# Designing a nanobody against a CRM domain-containing protein

The target was a CRM domain-containing protein from Pseudomonadota, and the sequence used may represent a single domain of it.

Target sequence: MPLSKKQIKFLRAKCHDLKAVIMLGQKGLTEEVLNELEIALTHHELVKIKLSVDDRDERKKMIVKICEKSQSKEVQSIGKTLSVYRVNPDKAIIEIPKG

Starting nanobody (VHH): QVKLEESGGGLVQAGGSLRLSCAASERPDGPYSMAWFRQAPGAEREFVAVIRWYAGLTYYADSVKGRFTISRDNAKVTVYLQMNNLKREDTAVYFCAVIGVTKNFRDPNNAEYWGQGTQVTVSS

This is the structural model for those sequences.
């Protein structure tokens, strides 16, 4: 299910206080990075990722790949910083608005 | 297509132990959970235990907590269920499942893949 405009607005407000917890280095989206991201999404649901990709078009492709591989949704992309969201259905951490 | 193959079922006396295994034919793409469910005759399939593969977090049904332990071997893409202090009530066909990480893992309708099942019979 895609995030609604209301849900994205709510999550973007929460991104203001986030610190980068995942660093995507020159090696790209490695298995180790995916494991770190899985742990972070499970515990926090909303995660900020720093992308070490200078080229704008390659960065956009990387954002798509991150969301697909982690089964998360893009919330915000500002410069080289990406915030993603994925629900933890067993233990909701963020009370996302309905609708 | 991920195929799941359970093994390790059998007949055991009450109080005994069994270890179930479930090997995946290939690693599921993206993040996933692997779970054990069971189904007694005439009953619906019920949740037993789950492990979130990469996070390593585990959850158990109340009826098995403290007696069953789920674990995994990442290299073999294999999940295990160590069942100790078995009771007659544990008699069932045990099924392995792969479930997406955004789905409620307690609901068998959310499983993406199922194994064929392995029979566990606990005699008194």
């Amino acid at each position: 299910m895609p995030l609604s405009k209301k849900q994205i607005k709510f999550l973007r407000a929460k991104c203001h206080d986030l610190k980068a917890v995942i660093m995507l280095g020159q090696k790209g989206l490695t298995e180790e990075v995916l494991n770190e991201l899985e742990i972070a999404l499970t515990h926090h649901e909303l995660v900020k990722i720093k992308l070490s990709v200078d080229d704008r078009d390659e960065r956009k492709k990387m954002i798509v790949k991150i969301c697909e591989k982690s089964q998360s949704k893009e919330v915000q992309s500002i410069g080289k910083t990406l915030s993603v969201y994925r629900v933890n259905p067993d233990k909701a951490i963020i009370e996302i608005p309905k609708g | 297509q991920v195929k799941l193959e359970e093994s390790g079922g059998g007949l055991v006396q009450a109080g005994g132990s069994l270890r179930l295994s479930c090997a995946a034919s290939e690693r599921p793409d993206g993040p996933y959970s692997m779970a054990w469910f069971r189904q007694a005759p005439g009953a619906e399939r019920e949740f037993v235990a789950v492990i979130r593969w990469y996070a390593g977090l585990t959850y158990y049904a109340d009826s098995v907590k403290g007696r069953f332990t789920i674990s995994r071997d990442n290299a073999k893409v294999t999940v295990y269920l160590q069942m100790n202090n078995l009771k007659r009530e544990d008699t069932a066909v045990y099924f392995c499942a792969v479930i997406g990480v955004t789905k409620n893992f307690r609901d068998p309708n959310n499983a993406e893949y199922w194994g064929q099942g392995t029979q566990v019979t606990v005699s008194s």

Residues are numbered sequentially along each chain, not by an antibody scheme. The site on the target combined a helical face around Asn35, Glu38, Ile39 and Thr42, a helix end from Lys69 to Gln71, and a loop from Arg86 to Asp90. In the starting design, the nanobody's CDR2 met the helical face, CDR1 the helix end and CDR3 the loop.

Every structure and outcome here was predicted by computer, and none was measured in an experiment. Each candidate carried a mutation made on the best design so far, called the reference, and was compared with it.

## A55R

Once A55R was made, the predicted interaction with the target was undermined. Ala55 in CDR2 had rested against target Ile39 and Thr42, and with arginine the complex could not be modelled reliably. A long, charged side chain probably fitted poorly where a methyl group had sat.

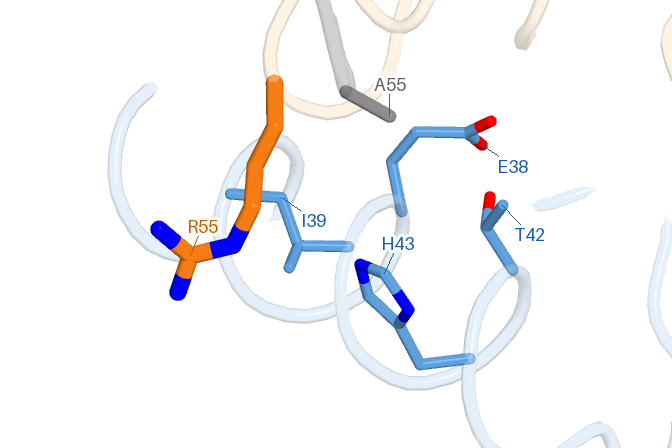
A55R laid onto the earlier design's pose, with the old side chain gray, the new one orange, and target Glu38, Ile39, Thr42 and His43 blue. Each close-up shows one of several predicted models, with close polar atoms joined by dashes; the text goes by what most predictions agree on, which may be fewer bonds.

## R52F

In silico, R52F lowered affinity for the target. Arg52 in CDR2 had touched target Thr42 while lying near the like charge of target Arg86. Phenylalanine removed that possible repulsion, yet left the binding mode uncertain, suggesting that arginine's polar, charged tip was useful on balance.

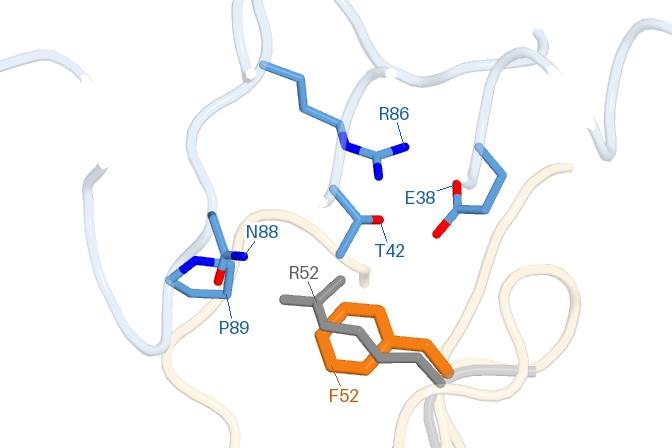
R52F beside target Glu38, Thr42, Arg86, Asn88 and Pro89.

## T102I

T102I was expected to weaken the complex. Thr102 in CDR3 had leaned on target Arg86, and the candidate had no dependable placement. Isoleucine keeps threonine's branching, so added bulk or the missing hydroxyl may have been responsible.

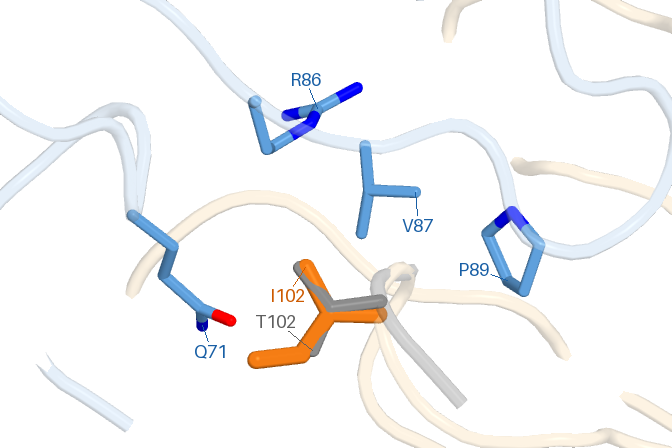
T102I with target Gln71, Arg86, Val87 and Pro89.

## Y54F

When introduced into the starting binder, Y54F impaired predicted binding. Tyr54 in CDR2 had lain against target Asn35 and Glu38. Only a hydroxyl was removed, but the modelled arrangement became unreliable, and the original contacts did not explain why.

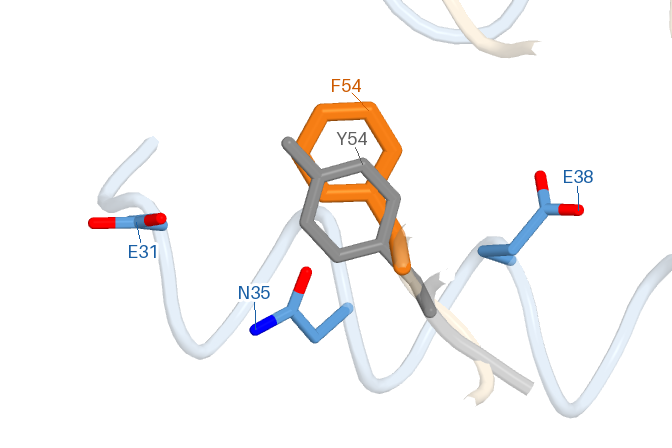
Y54F near target Glu31, Asn35 and Glu38.

## V101L

With V101L in place, the computed interaction was weaker. Val101 in CDR3 had contacted target Arg86. The larger leucine may have crowded this spot, although the candidate's structure was too uncertain to tell. The starting design remained the reference.

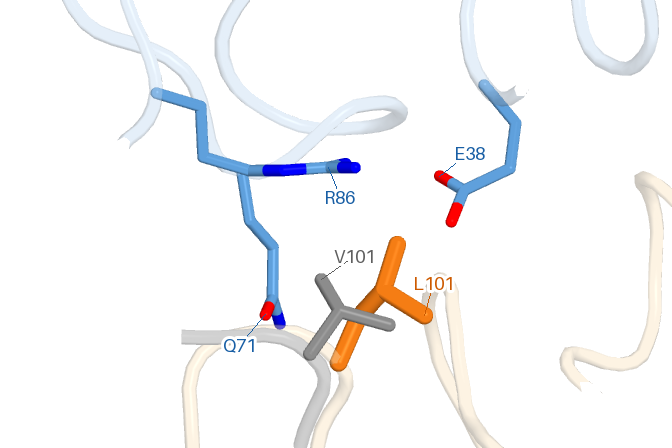
V101L among target Glu38, Gln71 and Arg86.

## N104S

In silico, N104S raised affinity greatly. Asn104 in CDR3 had only grazed target Pro89, whereas serine formed a hydrogen bond to target Asp90. Its short side chain appeared to put a hydroxyl at a suitable distance from the carboxylate.

CDR2 shifted as well. Binder Tyr54 reached target Leu34, and binder Ala55 settled against target Asn35, hydrogen bonding to it through the backbone. Binder Arg52 and Ala55 left target Thr42, and binder Leu57 left target His43. The gain may therefore have reflected a wider reseating of the nanobody. This candidate became the reference.

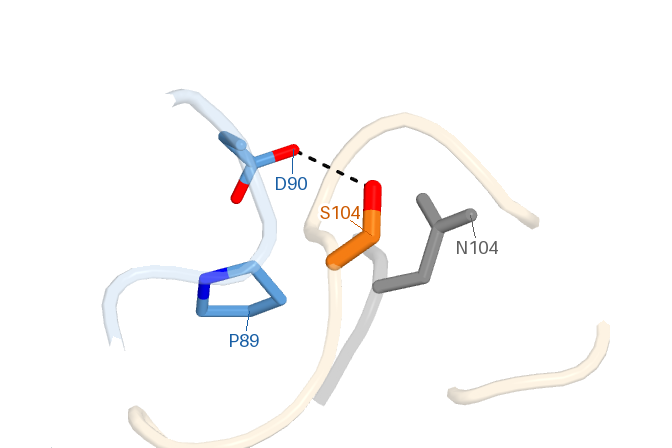
N104S beside target Pro89 and Asp90.

## S104Y

S104Y was expected to weaken the complex severely. Tyrosine lay against target Pro89 and Asp90 but lacked serine's hydrogen bond, presumably because its hydroxyl sat too far from the backbone. CDR2 also gave up its new contacts with target Leu34 and Asn35, while binder Arg52 returned to target Thr42.

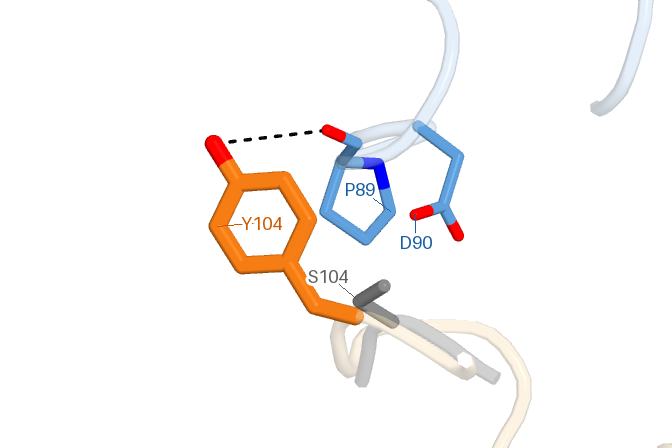
S104Y with target Pro89 and Asp90.

## V101L with Ser104 present

Introduced into the Ser104 reference, V101L impaired modelled binding. Leucine touched target Arg86 as valine had. Binder Pro31 even gained a backbone hydrogen bond to target Gln71, and binder Thr102 reached target Val87. These contacts did not account for the decline, but valine was preferred in both backgrounds.

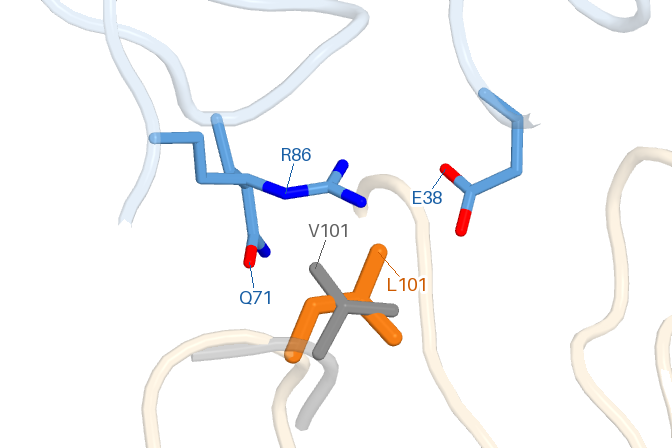
V101L near target Glu38, Gln71 and Arg86.

## T102D

Once T102D was made, the predicted interaction was badly undermined. Binder Thr102 had packed against target Arg86, but aspartate merely brushed Arg86, Val87 and Pro89 and formed no salt bridge. Since isoleucine had also fallen short, the position seemed to suit threonine's combination of modest size and uncharged polarity.

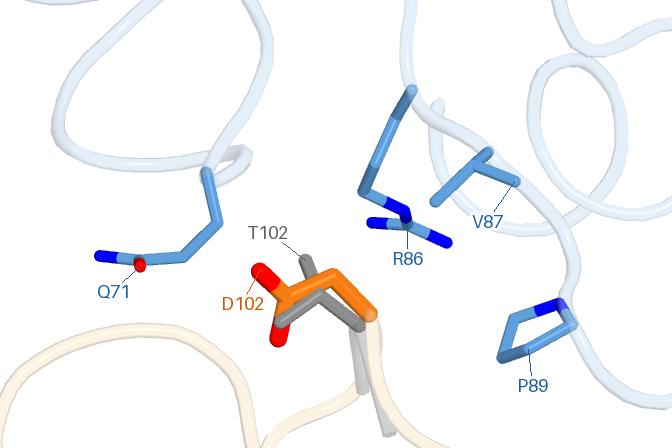
T102D among target Gln71, Arg86, Val87 and Pro89.

## S104K

In silico, S104K lowered affinity. Lysine might have paired with target Asp90, but it rested on Pro89 instead, and serine's hydrogen bond was lost. New hydrogen bonds from binder Arg52 to target Thr42 and from binder Asn74 to target Glu31 apparently did not compensate.

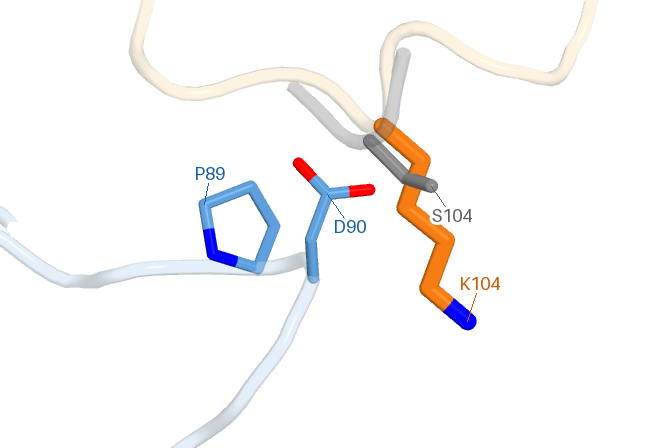
S104K next to target Pro89 and Asp90.

## K103L

K103L was expected to weaken the complex greatly. Lys103 in CDR3 had only skimmed target Pro89 and Asp90, yet with leucine the nanobody could not be placed with confidence. Such light contact did not explain so large an effect. Lysine may have offered longer-range attraction to Asp90 or supported the shape of CDR3.

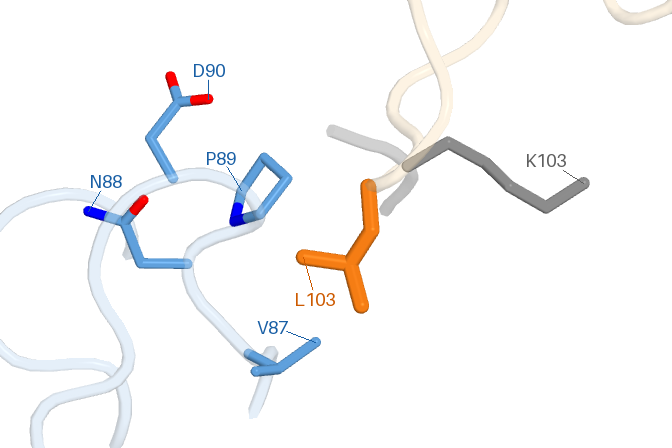
K103L alongside target Val87, Asn88, Pro89 and Asp90.

## F105M

When introduced into the reference, F105M impaired predicted binding. At this CDR3 position, both residues touched target Asp90 and hydrogen bonded to it through their backbone, so the contacts left the difference unexplained. The rigid ring possibly steadied the loop better than flexible methionine.

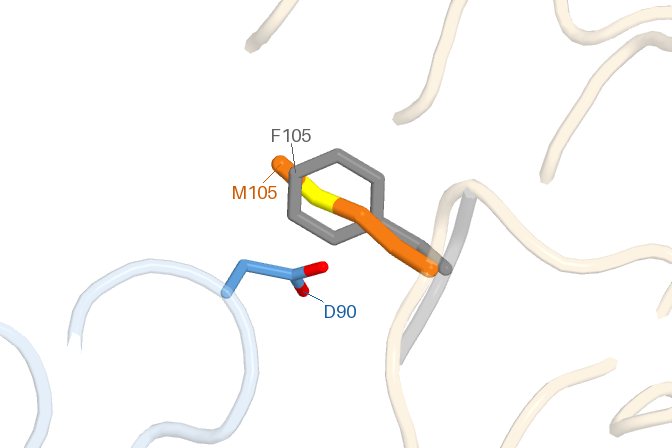
F105M beside target Asp90.

## L57P

With L57P in place, the modelled interaction was weakened. Leu57 in CDR2 had packed against target Thr42, whereas proline kept no consistent contact with the target. Proline has less reach and restricts the backbone, and either property could have mattered.

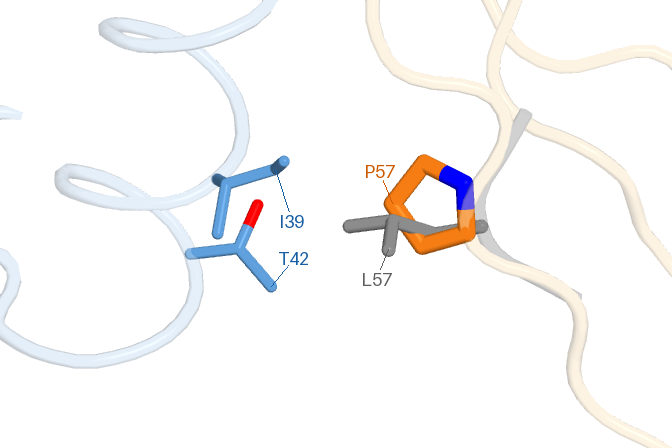
L57P near target Ile39 and Thr42.

## S104V

In silico, S104V lowered affinity sharply. Valine has no hydroxyl to offer target Asp90 and made only marginal contact with it and Pro89. Binder Ala55 also lost its packing against target Asn35. Serine had now outperformed asparagine, tyrosine, lysine and valine, and it alone made the side-chain hydrogen bond, a likely source of its advantage.

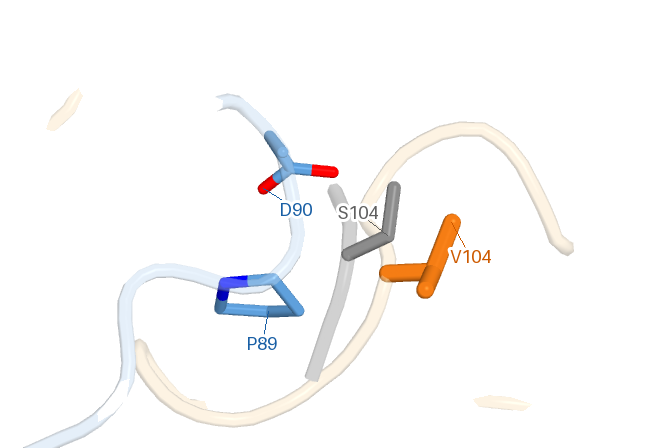
S104V with target Pro89 and Asp90.

## P31A

P31A was expected to strengthen the complex. Pro31 in CDR1 had lain against target Lys69, Ser70 and Gln71. Alanine kept the Ser70 contact and formed a hydrogen bond between its own backbone and that of Lys69. Unlike proline, alanine has a backbone NH to donate, which plausibly suited the free carbonyls at a helix end.

Binder Asp29 also recovered the salt bridge to target Lys69 seen in the starting design, and binder Val101 reached target Gln71. This candidate, carrying P31A and N104S, became the reference.

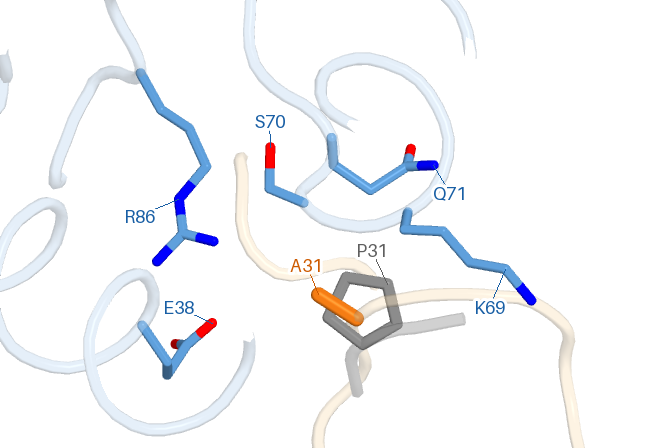
P31A with target Glu38, Lys69, Ser70, Gln71 and Arg86.

## Y54L

Introduced into this new reference, Y54L impaired computed binding. Binder Tyr54 had spanned target Leu34 and Glu38, but leucine reached only Glu38. The salt bridge from binder Asp29 to target Lys69 disappeared, as did the packing of binder Ala31 on target Ser70 and binder Arg52 on target Glu38. The broad ring may have helped seat both CDR1 and CDR2.

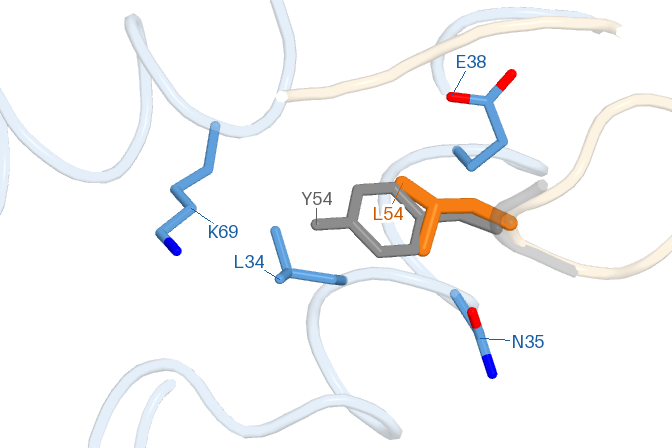
Y54L among target Leu34, Asn35, Glu38 and Lys69.

## R106S

Once R106S was made, the predicted interaction stayed about as strong as in the reference. Arginine and serine alike scarcely reached target Asp90, suggesting that this CDR3 side chain contributed little despite the nearby acid. The mutation was not carried forward.

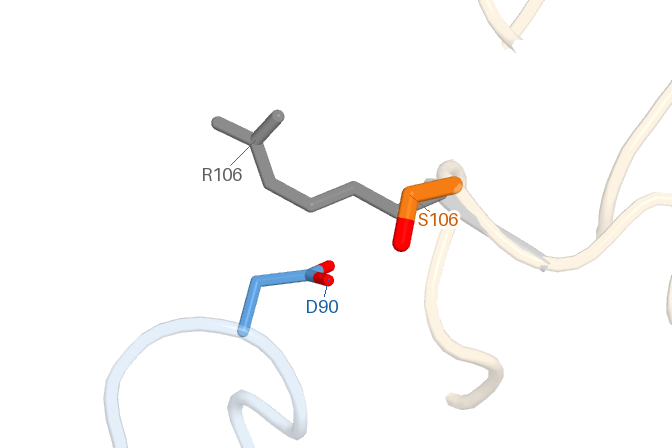
R106S near target Asp90.

## Y54R

In silico, Y54R lowered affinity. Arginine kept tyrosine's contacts with target Leu34 and Glu38, added a salt bridge to Glu31, and both touched and hydrogen bonded to Asn35. In CDR1, however, Ala31 exchanged target Ser70 for Gln71, and the backbone hydrogen bond and salt bridge to target Lys69 were both lost. The local gains seemed to be outweighed by losses in the neighboring loop.

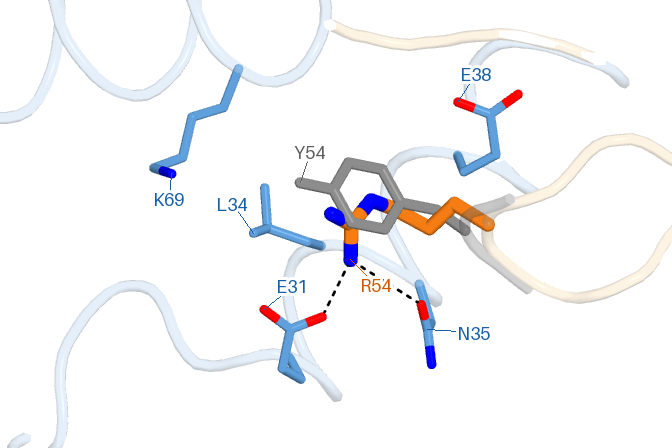
Y54R with target Glu31, Leu34, Asn35, Glu38 and Lys69.

## Y54F with Ala31 and Ser104 present

When introduced into this reference, Y54F had essentially no effect on predicted binding. Phenylalanine covered target Leu34 and Glu38 as tyrosine had, so the ring appeared sufficient here. The same mutation had hurt the starting design, perhaps because that interface was less securely seated. The reference kept Tyr54.

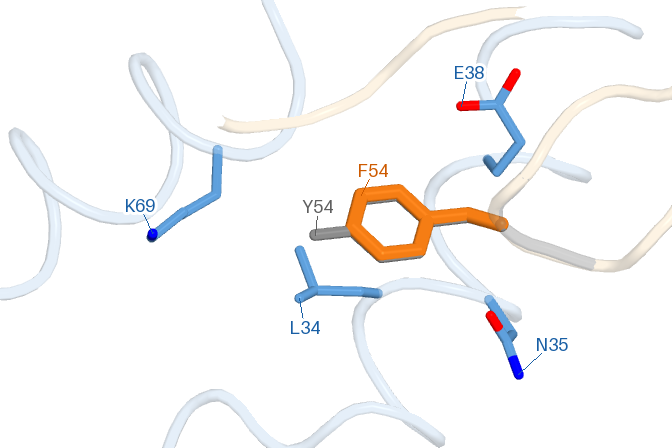
Y54F beside target Leu34, Asn35, Glu38 and Lys69.

## The final design

The best design carried P31A and N104S. It was predicted to bind far better than the starting nanobody, and its interface was modelled with confidence.

Final sequence: QVKLEESGGGLVQAGGSLRLSCAASERPDGAYSMAWFRQAPGAEREFVAVIRWYAGLTYYADSVKGRFTISRDNAKVTVYLQMNNLKREDTAVYFCAVIGVTKSFRDPNNAEYWGQGTQVTVSS

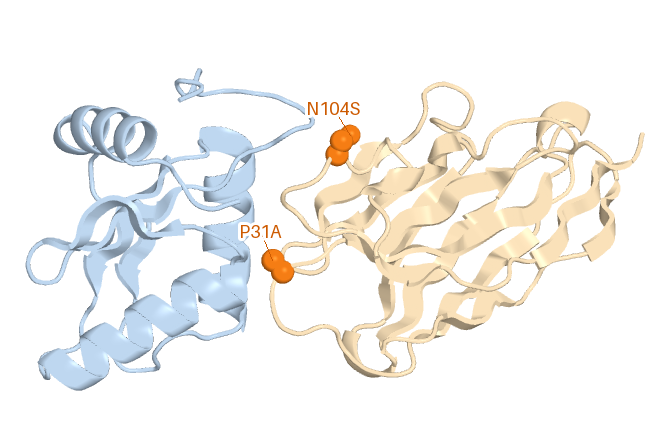
The whole final complex, with the target pale blue, the binder pale orange, and the side chains changed by P31A and N104S as orange spheres.

## What this target wanted from a binder

At the target's loop, the predictions favored a small hydrogen-bonding side chain at binder position 104. Serine there engaged target Asp90 together with the backbone of binder Phe105, and every alternative tried did worse. Binder Val101 and Thr102 supplied compact packing against target Arg86. Phe105 was preferred to methionine and Lys103 strongly to leucine, while Arg106 could give way to serine.

At the helix end, the predictions favored alanine over proline at binder position 31, apparently for its free backbone NH. Together with the acidic binder Asp29, it held target Lys69.

On the helical face, they favored an aromatic ring at binder position 54 over target Leu34 and Glu38, with tyrosine the safer choice across backgrounds. Around it, the binder did best with a small Ala55 against target Asn35, Glu38 and Ile39, a hydrophobic Leu57 on target Ile39 and Thr42, and a positive Arg52, which formed a salt bridge with target Glu38 in the final model.

The predictions disfavored the bulkier residues tried at binder positions 55, 101 and 102, proline at 57, and loss of the ring at 54. They also gave no reward for simply placing a charge near an opposite one on the target, as T102D, S104K and Y54R showed. What they favored was close-fitting hydrogen bonds that left all three CDRs seated together.